# Substitutions in an antibody Fv modelled against a carrier domain-containing protein

The starting design is an antibody Fv whose heavy chain (HC) and light chain (LC) sit side by side on a carrier domain-containing protein from the FCB group. All structures and outcomes here are computational predictions, untested by experiment.

Target: MGDIMQDKLIDFIRDEFLDDPDTELDIDTKLISSGMIDSFSLVSLQRFIEQEFGKKIPAPRITAQSFDTVRQMIQIIEQF

Starting design: VH: QVQLVQSGAEVKKPGASVKVSCKASGYTFTDYDMQWVRQAPGQGLEWMGEILPETGATEYTENFKDRVTMTRDTSTSTVYMELSSLRSEDTAVYYCARSLLSDGLPLGFDVWGQGTLVTVSS VL: DIQMTQSPSSLSASVGDRVTITCGASENILNFLNWYQQKPGKAPKLLIYGASNLEDGVPSRFSGSGSGTDFTLTISSLQPEDFATYYCQNIRGVSVTFGQGTKVEIK

Predicted starting complex, target first:
């Protein structure tokens, strides 16, 4: 499940927020702190996670610090 | 030094409200999630909810969601917990606690306030 | 909510003894389990997070193990300062829940 979840999250981020398909993006890439995506993207990510994985994550847990990498997203998703 | 300092003890009558403060120092207040936990005399620990100081977002446990409000003031690095419609069984020590972060994930509650005794009696 | 059940509720042990406290979860919580120590009149102190990770500044005689539904806190050689009540905590899911506590008394 982790490899499938990883691939879906990376694909979503690439499709929704990145213009350049050659941009390096792996599970440890800093997304928000690097400026690659902005903090408004958290709303779209939360909705994607609910729709795709059926996970409702409490609002206090959705932050620029906790959602800065795909690895962090997977770790939070697994907690719920 | 990372520290959480809570307001002093309170004595309340049934039906009243209480507001407990928790002032943070020694770290970046908005970088950490804040938790509230209570402990009735001679009893175990009961989680009440959490607040993210950066945004004010909250999550409350079902037992308290109709009676608890958590707020924060980023200018004073202070979190507040208000519990309304007090009953005698709300007599407890109320703790604020900071969530430990690892890679941005809250894990354990690594720093606790000293506790605030709230006594509810007729 | 996920129920956390500790065993035993209390125990007495001598300095130097190996002490084992168990914590059972009513459903799978993976490794989202923490352990706390609380002395009378004091706030709880984090000992172990993520089932097995020792918090900075905690003596190495404390260790945690387990995953899923069965977890253990071990004190390899009990010291006089270890008399306290110990709590496990589930942090999986929206609600946080604690075990009922285990009181450790030094003989």
């Amino acid at each position: 499940m982790g490899d499938i979840m990883q691939d879906k999250l990376i694909d979503f981020i690439r499709d929704e927020f990145l213009d350049d398909p050659d941009t390096e993006l792996d599970i440890d890439t800093k997304l928000i702190s690097s400026g690659m995506i902005d903090s408004f993207s958290l709303v779209s990510l939360q909705r994607f996670i609910e729709q795709e994985f059926g996970k409702k994550i409490p609002a206090p847990r959705i932050t620029a610090q906790s959602f800065d990498t795909v690895r962090q997203m997977i770790q939070i998703i697994e907690q719920f | 030094q990372v520290q959480l300092v809570q307001s002093g003890a309170e004595v309340k009558k049934p039906g009243a409200s209480v507001k407990v403060s928790c002032k943070a120092s020694g770290y970046t207040f908005t970088d950490y999630d804040m938790q509230w936990v209570r402990q009735a005399p001679g009893q175990g620990l009961e989680w009440m909810g959490e607040i993210l100081p950066e945004t004010g977002a909250t999550e409350y446990t079902e037992n308290f969601k109709d009676r608890v409000t958590m707020t924060r003031d980023t200018s004073t690095s202070t979190v507040y917990m208000e519990l309304s419609s007090l009953r005698s069984e709300d007599t407890a020590v109320y703790y604020c606690a900071r969530s430990l972060l690892s890679d941005g994930l809250p894990l354990g509650f690594d720093v606790w306030g000293q506790g605030t005794l709230v006594t509810v009696s007729s | 909510d996920i129920q956390m059940t500790q065993s035993p509720s209390s125990l007495s042990a001598s300095v130097g003894d190996r002490v084992t406290i168990t914590c059972g979860a009513s459903e799978n919580i993976l490794n989202f389990l923490n352990w706390y120590q609380q002395k009378p009149g004091k706030a709880p102190k984090l000992l172990i997070y993520g089932a097995s990770n020792l918090e900075d500044g905690v003596p190495s005689r404390f260790s945690g193990s387990g995953s899923g539904t069965d977890f253990t806190l071990t004190i390899s050689s009990l010291q006089p300062e270890d008399f306290a009540t110990y709590y496990c905590q589930n942090i999986r899911g929206v609600s946080v829940t604690f075990g009922q506590g285990t009181k450790v008394e030094i003989k």

Numbering is sequential along each chain rather than by an antibody scheme. Residues marked HC or LC are the binder's, and unmarked residues are the target's. CDR-H2 covers the helical Ala59 and Pro60, while HC Asp33 and HC Glu50 form salt bridges with Arg61. CDR-H3 reaches Gln72 and Gln75, and CDR-L1 and CDR-L3 gather around Glu78, Gln79 and Phe80. Each candidate derives from the template, meaning the best design so far.

(1) The first candidate carries HC p.Leu105Ile and LC p.Leu30Arg/p.Asn53Ser. HC Leu105 (CDR-H3) rests on Gln75, LC Leu30 (CDR-L1) grazes Glu78, and LC Asn53 (CDR-L2) has no lasting contact. The variant is predicted to be affinity-enhancing and becomes the template. HC Ile105 lies against Gln79, LC Arg30 hydrogen-bonds to it, and LC Ser53 stays clear of the target. Arg61 gains backbone hydrogen bonds from both chains but loses its salt bridge with HC Asp33. Arginine plausibly suits this polar patch, although no substitution is isolated.

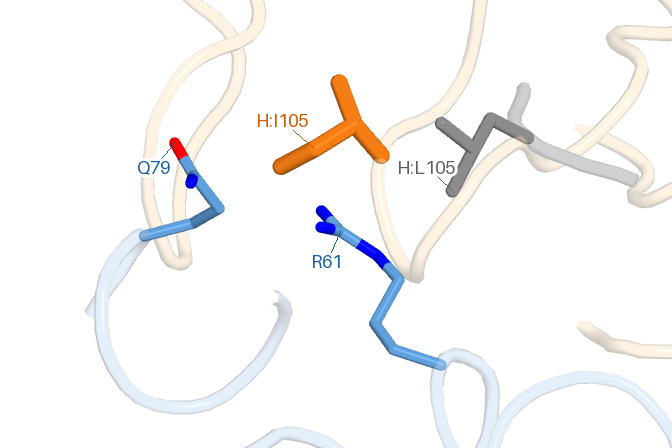
HC p.Leu105Ile near Arg61 and Gln79, with the earlier binder overlaid on the new pose, the old side chain gray, the new one orange and target residues blue. These views use one predicted model apiece and draw its polar contacts as dashes; the text counts only contacts that most of the models share.

(2) HC p.Leu101Ile/p.Pro106Thr and LC p.Gly93Leu alter CDR-H3 residues that lie against Arg61 and a CDR-L3 glycine whose backbone hydrogen-bonds to it. Relative to the template, the candidate is expected to bind far worse. It has no reliable pose. The surroundings of Arg61 may be disturbed, but the substitutions cannot be separated here.

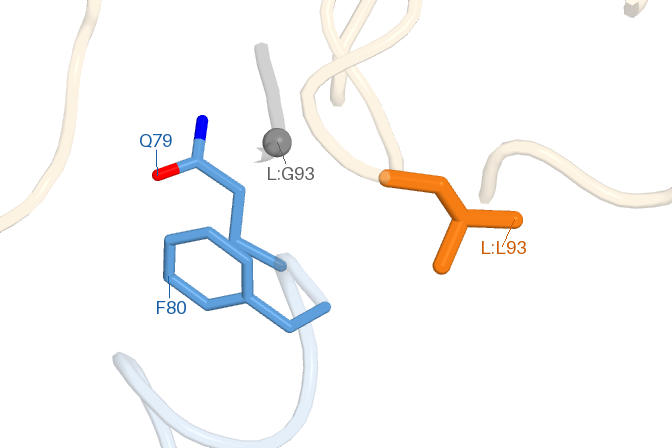
LC p.Gly93Leu with Gln79 and Phe80.

(3) HC p.Glu50Phe replaces the CDR-H2 glutamate that lies against Pro60 and Arg61 and forms a salt bridge with the latter. Taken alone, it is predicted to bind far less tightly than the template. The Fv cannot be placed with confidence. Phenylalanine removes the arginine's charge partner and adds a bulky ring, and either could be costly.

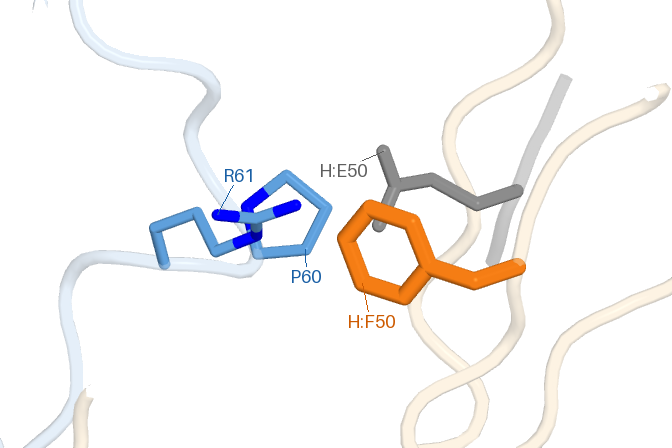
HC p.Glu50Phe with Pro60 and Arg61.

(4) HC p.Glu50Leu puts a smaller hydrophobic residue at the same salt-bridging position. Grafting it onto the template greatly loosens the modelled grip. The pose is again uncertain. Because leucine is close to glutamate in size, the missing carboxylate is a likelier cause than bulk.

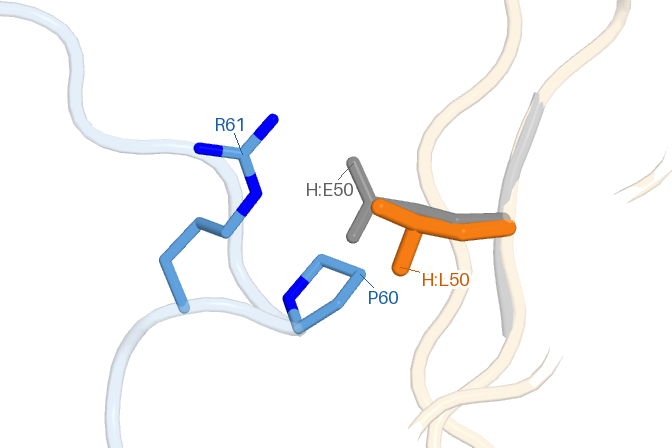
HC p.Glu50Leu overlaid on the earlier pose, with Pro60 and Arg61.

(5) LC p.Gly93Leu now stands alone, at the glycine whose backbone bonds to Arg61. The computed binding call is greatly weakened relative to the template. No dependable pose emerges, so this substitution could suffice to explain candidate 2. The loop probably approaches too closely to accommodate a side chain, or needs a conformation that glycine favors.

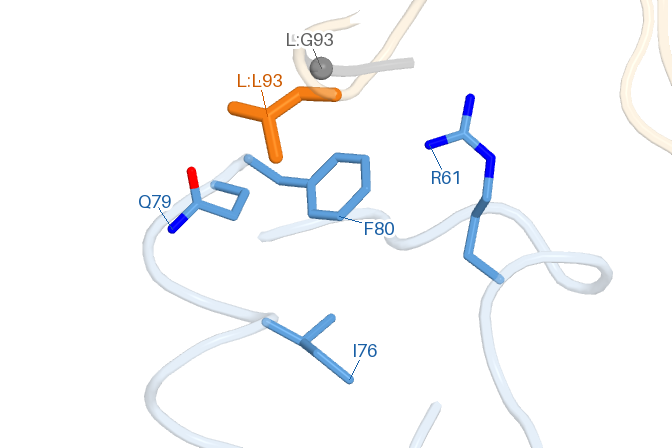
LC p.Gly93Leu overlaid on the earlier pose, with Arg61, Ile76, Gln79 and Phe80.

(6) HC p.Ile105Glu introduces a charge where isoleucine rests on Gln79. The variant is predicted to be affinity-lowering. HC Glu105 finds no stable contact, and Arg61 loses its packing with HC Glu50 and HC Pro106 and its bond to the HC Gly104 backbone. A carboxylate likely prefers solvent to this helix face, leaving CDR-H3 less well seated.

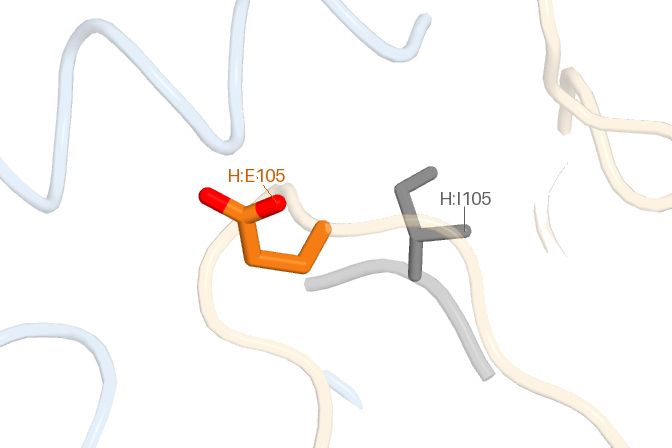
HC p.Ile105Glu with the earlier binder overlaid on the new pose and no target residue near enough to draw.

(7) HC p.Asp33Leu changes a CDR-H1 aspartate that only brushes Pro60 in the template. The candidate is expected to bind better and is carried forward. HC Leu33 packs against Pro60. The aspartate has already lost its salt bridge, so the exchange probably gives up little while covering the nonpolar proline ring.

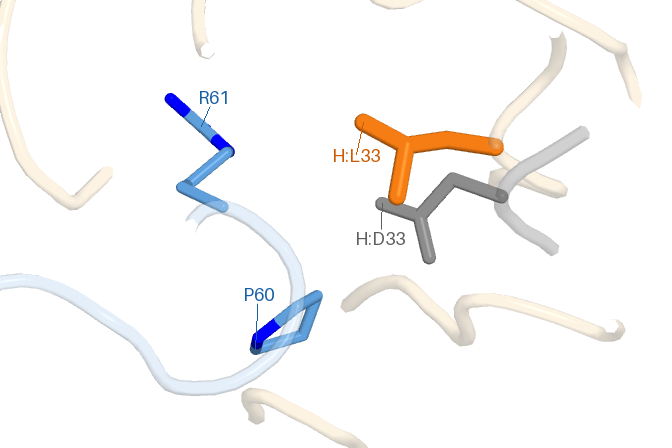
HC p.Asp33Leu with Pro60 and Arg61.

(8) HC p.Leu52Val/p.Glu59Asp and LC p.Arg92Ser shorten three side chains. In CDR-H2, HC Leu52 touches Pro60 and HC Glu59 spans Pro58 and Pro60. In CDR-L3, LC Arg92 lies along Gln79 and hydrogen-bonds to it and to the Glu78 backbone. Taken together, the substitutions are predicted to leave the Fv binding far less tightly. No trustworthy pose results. Lost reach is a plausible cause, though the individual shares are unknown.

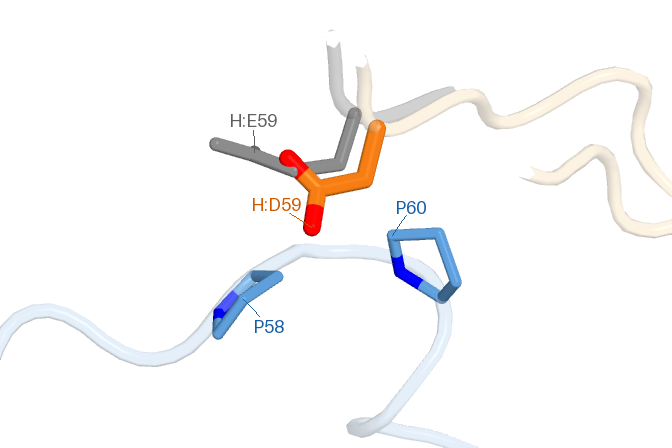
HC p.Glu59Asp with Pro58 and Pro60.

(9) HC p.Met34Ile/p.Glu54Asp/p.Ser99Asp/p.Ser102Asp spans all three HC CDRs, at positions without persistent target contact. Grafting the set onto the template improves the modelled grip, and all four are retained. The new residues also lack stable contacts, but the pose shifts. HC Asp31 hydrogen-bonds to Gln65, the HC Asp103 backbone bonds to Gln72, and HC Leu33 reaches Arg61, while HC Ile105 leaves Gln79. The benefit appears indirect, perhaps through loop shape, and cannot be assigned to one substitution.

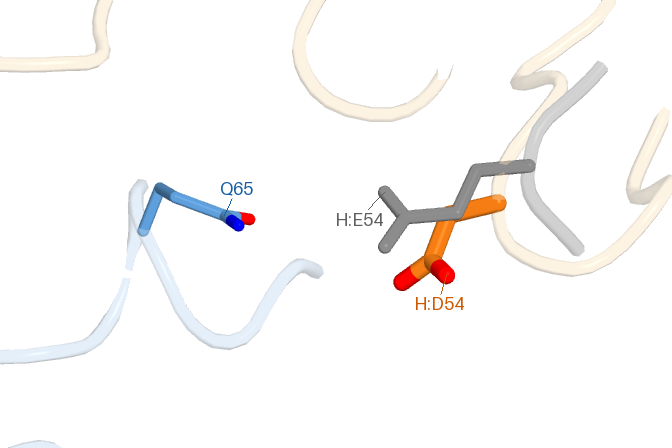
HC p.Glu54Asp with Gln65.

(10) HC p.Asp103Gly accompanies LC p.Phe32Tyr/p.Val94Gly. HC Asp103 (CDR-H3) packs and bonds at Gln72, LC Phe32 (CDR-L1) rests on Gln79, and LC Val94 (CDR-L3) contacts Pro58 and Phe80. Binding is computed to be greatly weakened. LC Tyr32 keeps its Gln79 contact, but HC Gly103 merely skims Ser66 and LC Gly94 skims Phe80. Contacts with Thr63 and Gln65 also lapse. The glycines may make both loops too flexible, although neither is tested alone.

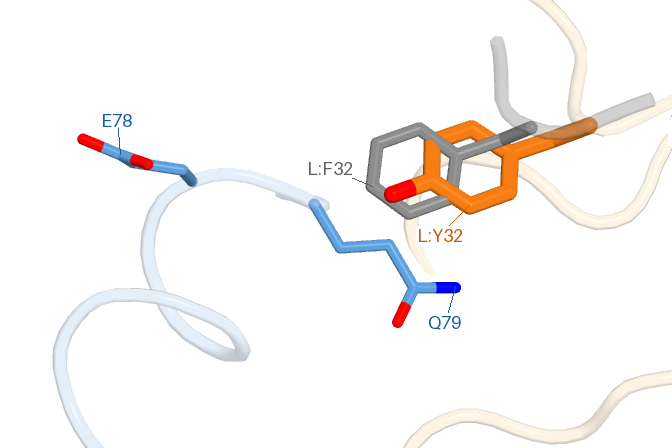
LC p.Phe32Tyr with Glu78 and Gln79.

(11) HC p.Glu50Asp shortens by one methylene the side chain that touches Pro60 and pairs with Arg61. The variant is predicted to be strongly affinity-lowering. HC Asp50 hardly reaches Pro60 and forms no salt bridge, and HC Leu33 loses Arg61. Read with the phenylalanine and leucine variants, this suggests that the position needs both negative charge and glutamate's length.

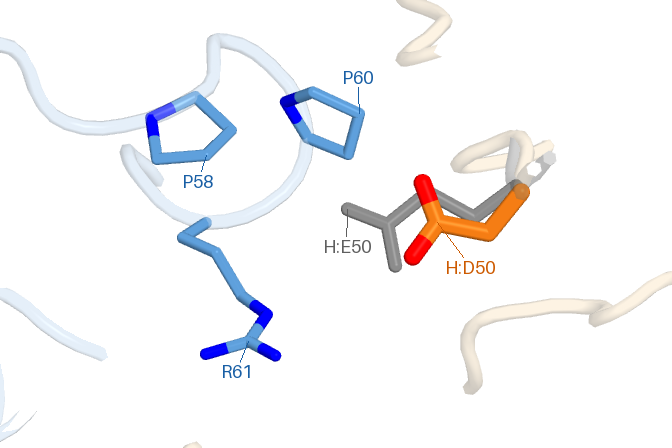
HC p.Glu50Asp with Pro58, Pro60 and Arg61.

(12) LC p.Val94Pro replaces the valine lying against Pro58 and Phe80. Relative to the template, the candidate is expected to bind better, and it is adopted. LC Pro94 only grazes Phe80, so its own contacts do not explain the gain. Around Gln79, LC Arg92 gains packing and HC Pro106 gains a backbone hydrogen bond, while LC Ile91 loses one. Proline may stiffen CDR-L3 in a useful shape.

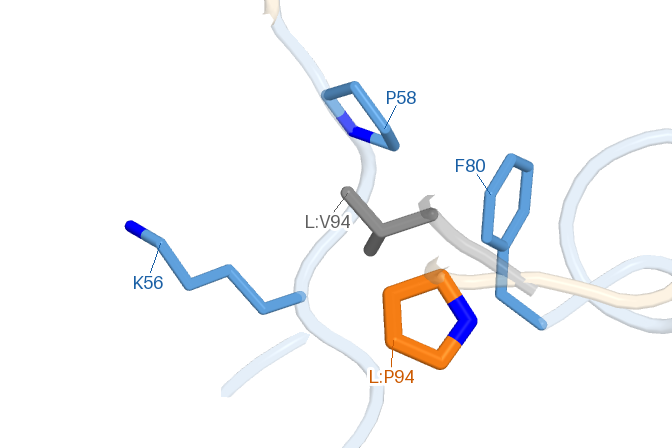
LC p.Val94Pro with Lys56, Pro58 and Phe80.

(13) HC p.Glu59Asn/p.Pro106His is combined with LC p.Arg92His/p.Gly93Asn. HC Glu59 covers Pro58 and Pro60, and HC Pro106 touches Arg61 and bonds to Gln79. LC Arg92 engages the Glu78 backbone and Gln79 near the like-charged Lys55, and LC Gly93 bonds backbone to backbone with Gln79. As a set, these substitutions are predicted to give far less tight binding. Most contacts survive, including the backbone bond at LC Asn93, but both histidines lack their predecessors' hydrogen bonds and LC Arg30 leaves Glu78. These losses may contribute, as may strain from replacing the glycine.

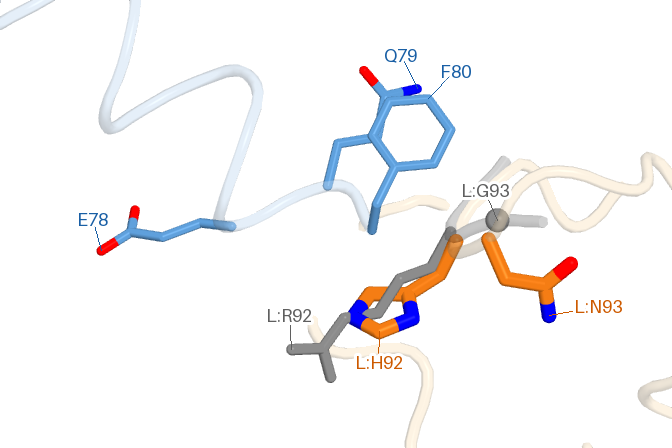
LC p.Arg92His/p.Gly93Asn with Glu78, Gln79 and Phe80.

(14) HC p.Asp31Thr joins LC p.Pro94Val/p.Ser95Pro. HC Asp31 (CDR-H1) brushes Gln65, LC Pro94 brushes Phe80, and neighbouring LC Ser95 has no regular contact. Grafting these onto the template loosens the modelled grip. LC Val94 regains Pro58 and Phe80, whereas HC Thr31 and LC Pro95 make no lasting contact and CDR-H3 loses its hold on Gln72. The result fits a preference for proline at LC position 94, though the other substitutions may share the cost.

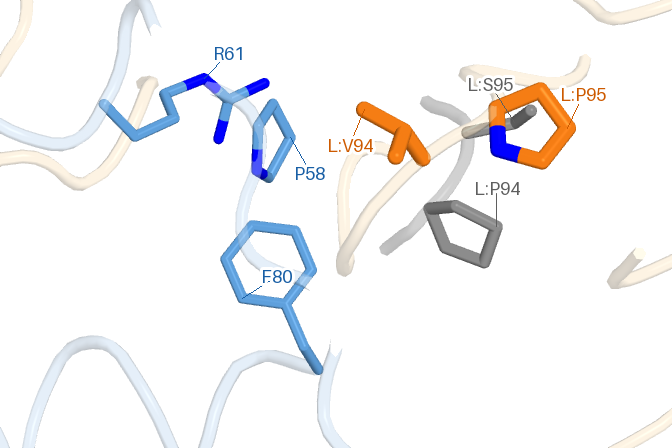
LC p.Pro94Val/p.Ser95Pro with Pro58, Arg61 and Phe80.

(15) HC p.Leu52Gly removes the side chain resting on Pro60 and Thr63. The computed binding call is weakened relative to the template. HC Gly52 scarcely meets Pro60, HC Pro106 loses Arg61 and Gln79, and LC Arg30 loses Glu78. The leucine probably both covers the proline and steadies the wider pose.

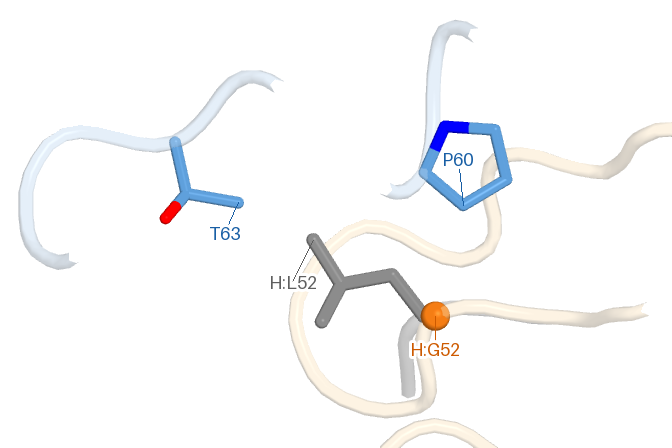
HC p.Leu52Gly with Pro60 and Thr63.

The best design is candidate 12, which carries HC p.Asp33Leu/p.Met34Ile/p.Glu54Asp/p.Ser99Asp/p.Ser102Asp/p.Leu105Ile and LC p.Leu30Arg/p.Asn53Ser/p.Val94Pro. It is predicted to bind far better than the starting design, with moderate confidence in the interface.

Final design: VH: QVQLVQSGAEVKKPGASVKVSCKASGYTFTDYLIQWVRQAPGQGLEWMGEILPDTGATEYTENFKDRVTMTRDTSTSTVYMELSSLRSEDTAVYYCARDLLDDGIPLGFDVWGQGTLVTVSS VL: DIQMTQSPSSLSASVGDRVTITCGASENIRNFLNWYQQKPGKAPKLLIYGASSLEDGVPSRFSGSGSGTDFTLTISSLQPEDFATYYCQNIRGPSVTFGQGTKVEIK

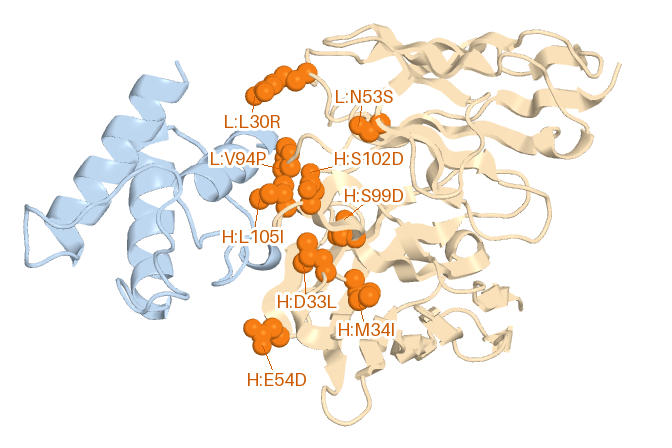
The final complex, with the target pale blue, the binder pale orange and side chains that differ from the start as orange spheres.

The predictions favor a binder that pairs Arg61 with glutamate at HC position 50 and covers Pro60 with leucines at HC positions 33 and 52. Along Gln72, Gln75 and Ile76, they favor a nonpolar residue such as HC Ile105. Near Glu78 and Gln79, they favor a CDR-L3 with LC Gly93 and LC Pro94. LC Arg30, which forms a salt bridge with Glu78, also carries the final interface, as do LC Phe32, LC Arg92, HC Glu59, HC Asp103 and HC Pro106, although their separate contributions are untested. The changes to avoid are shortening or neutralizing HC Glu50, adding bulk at LC Gly93, placing an acid at HC position 105, and stripping the side chain from HC Leu52.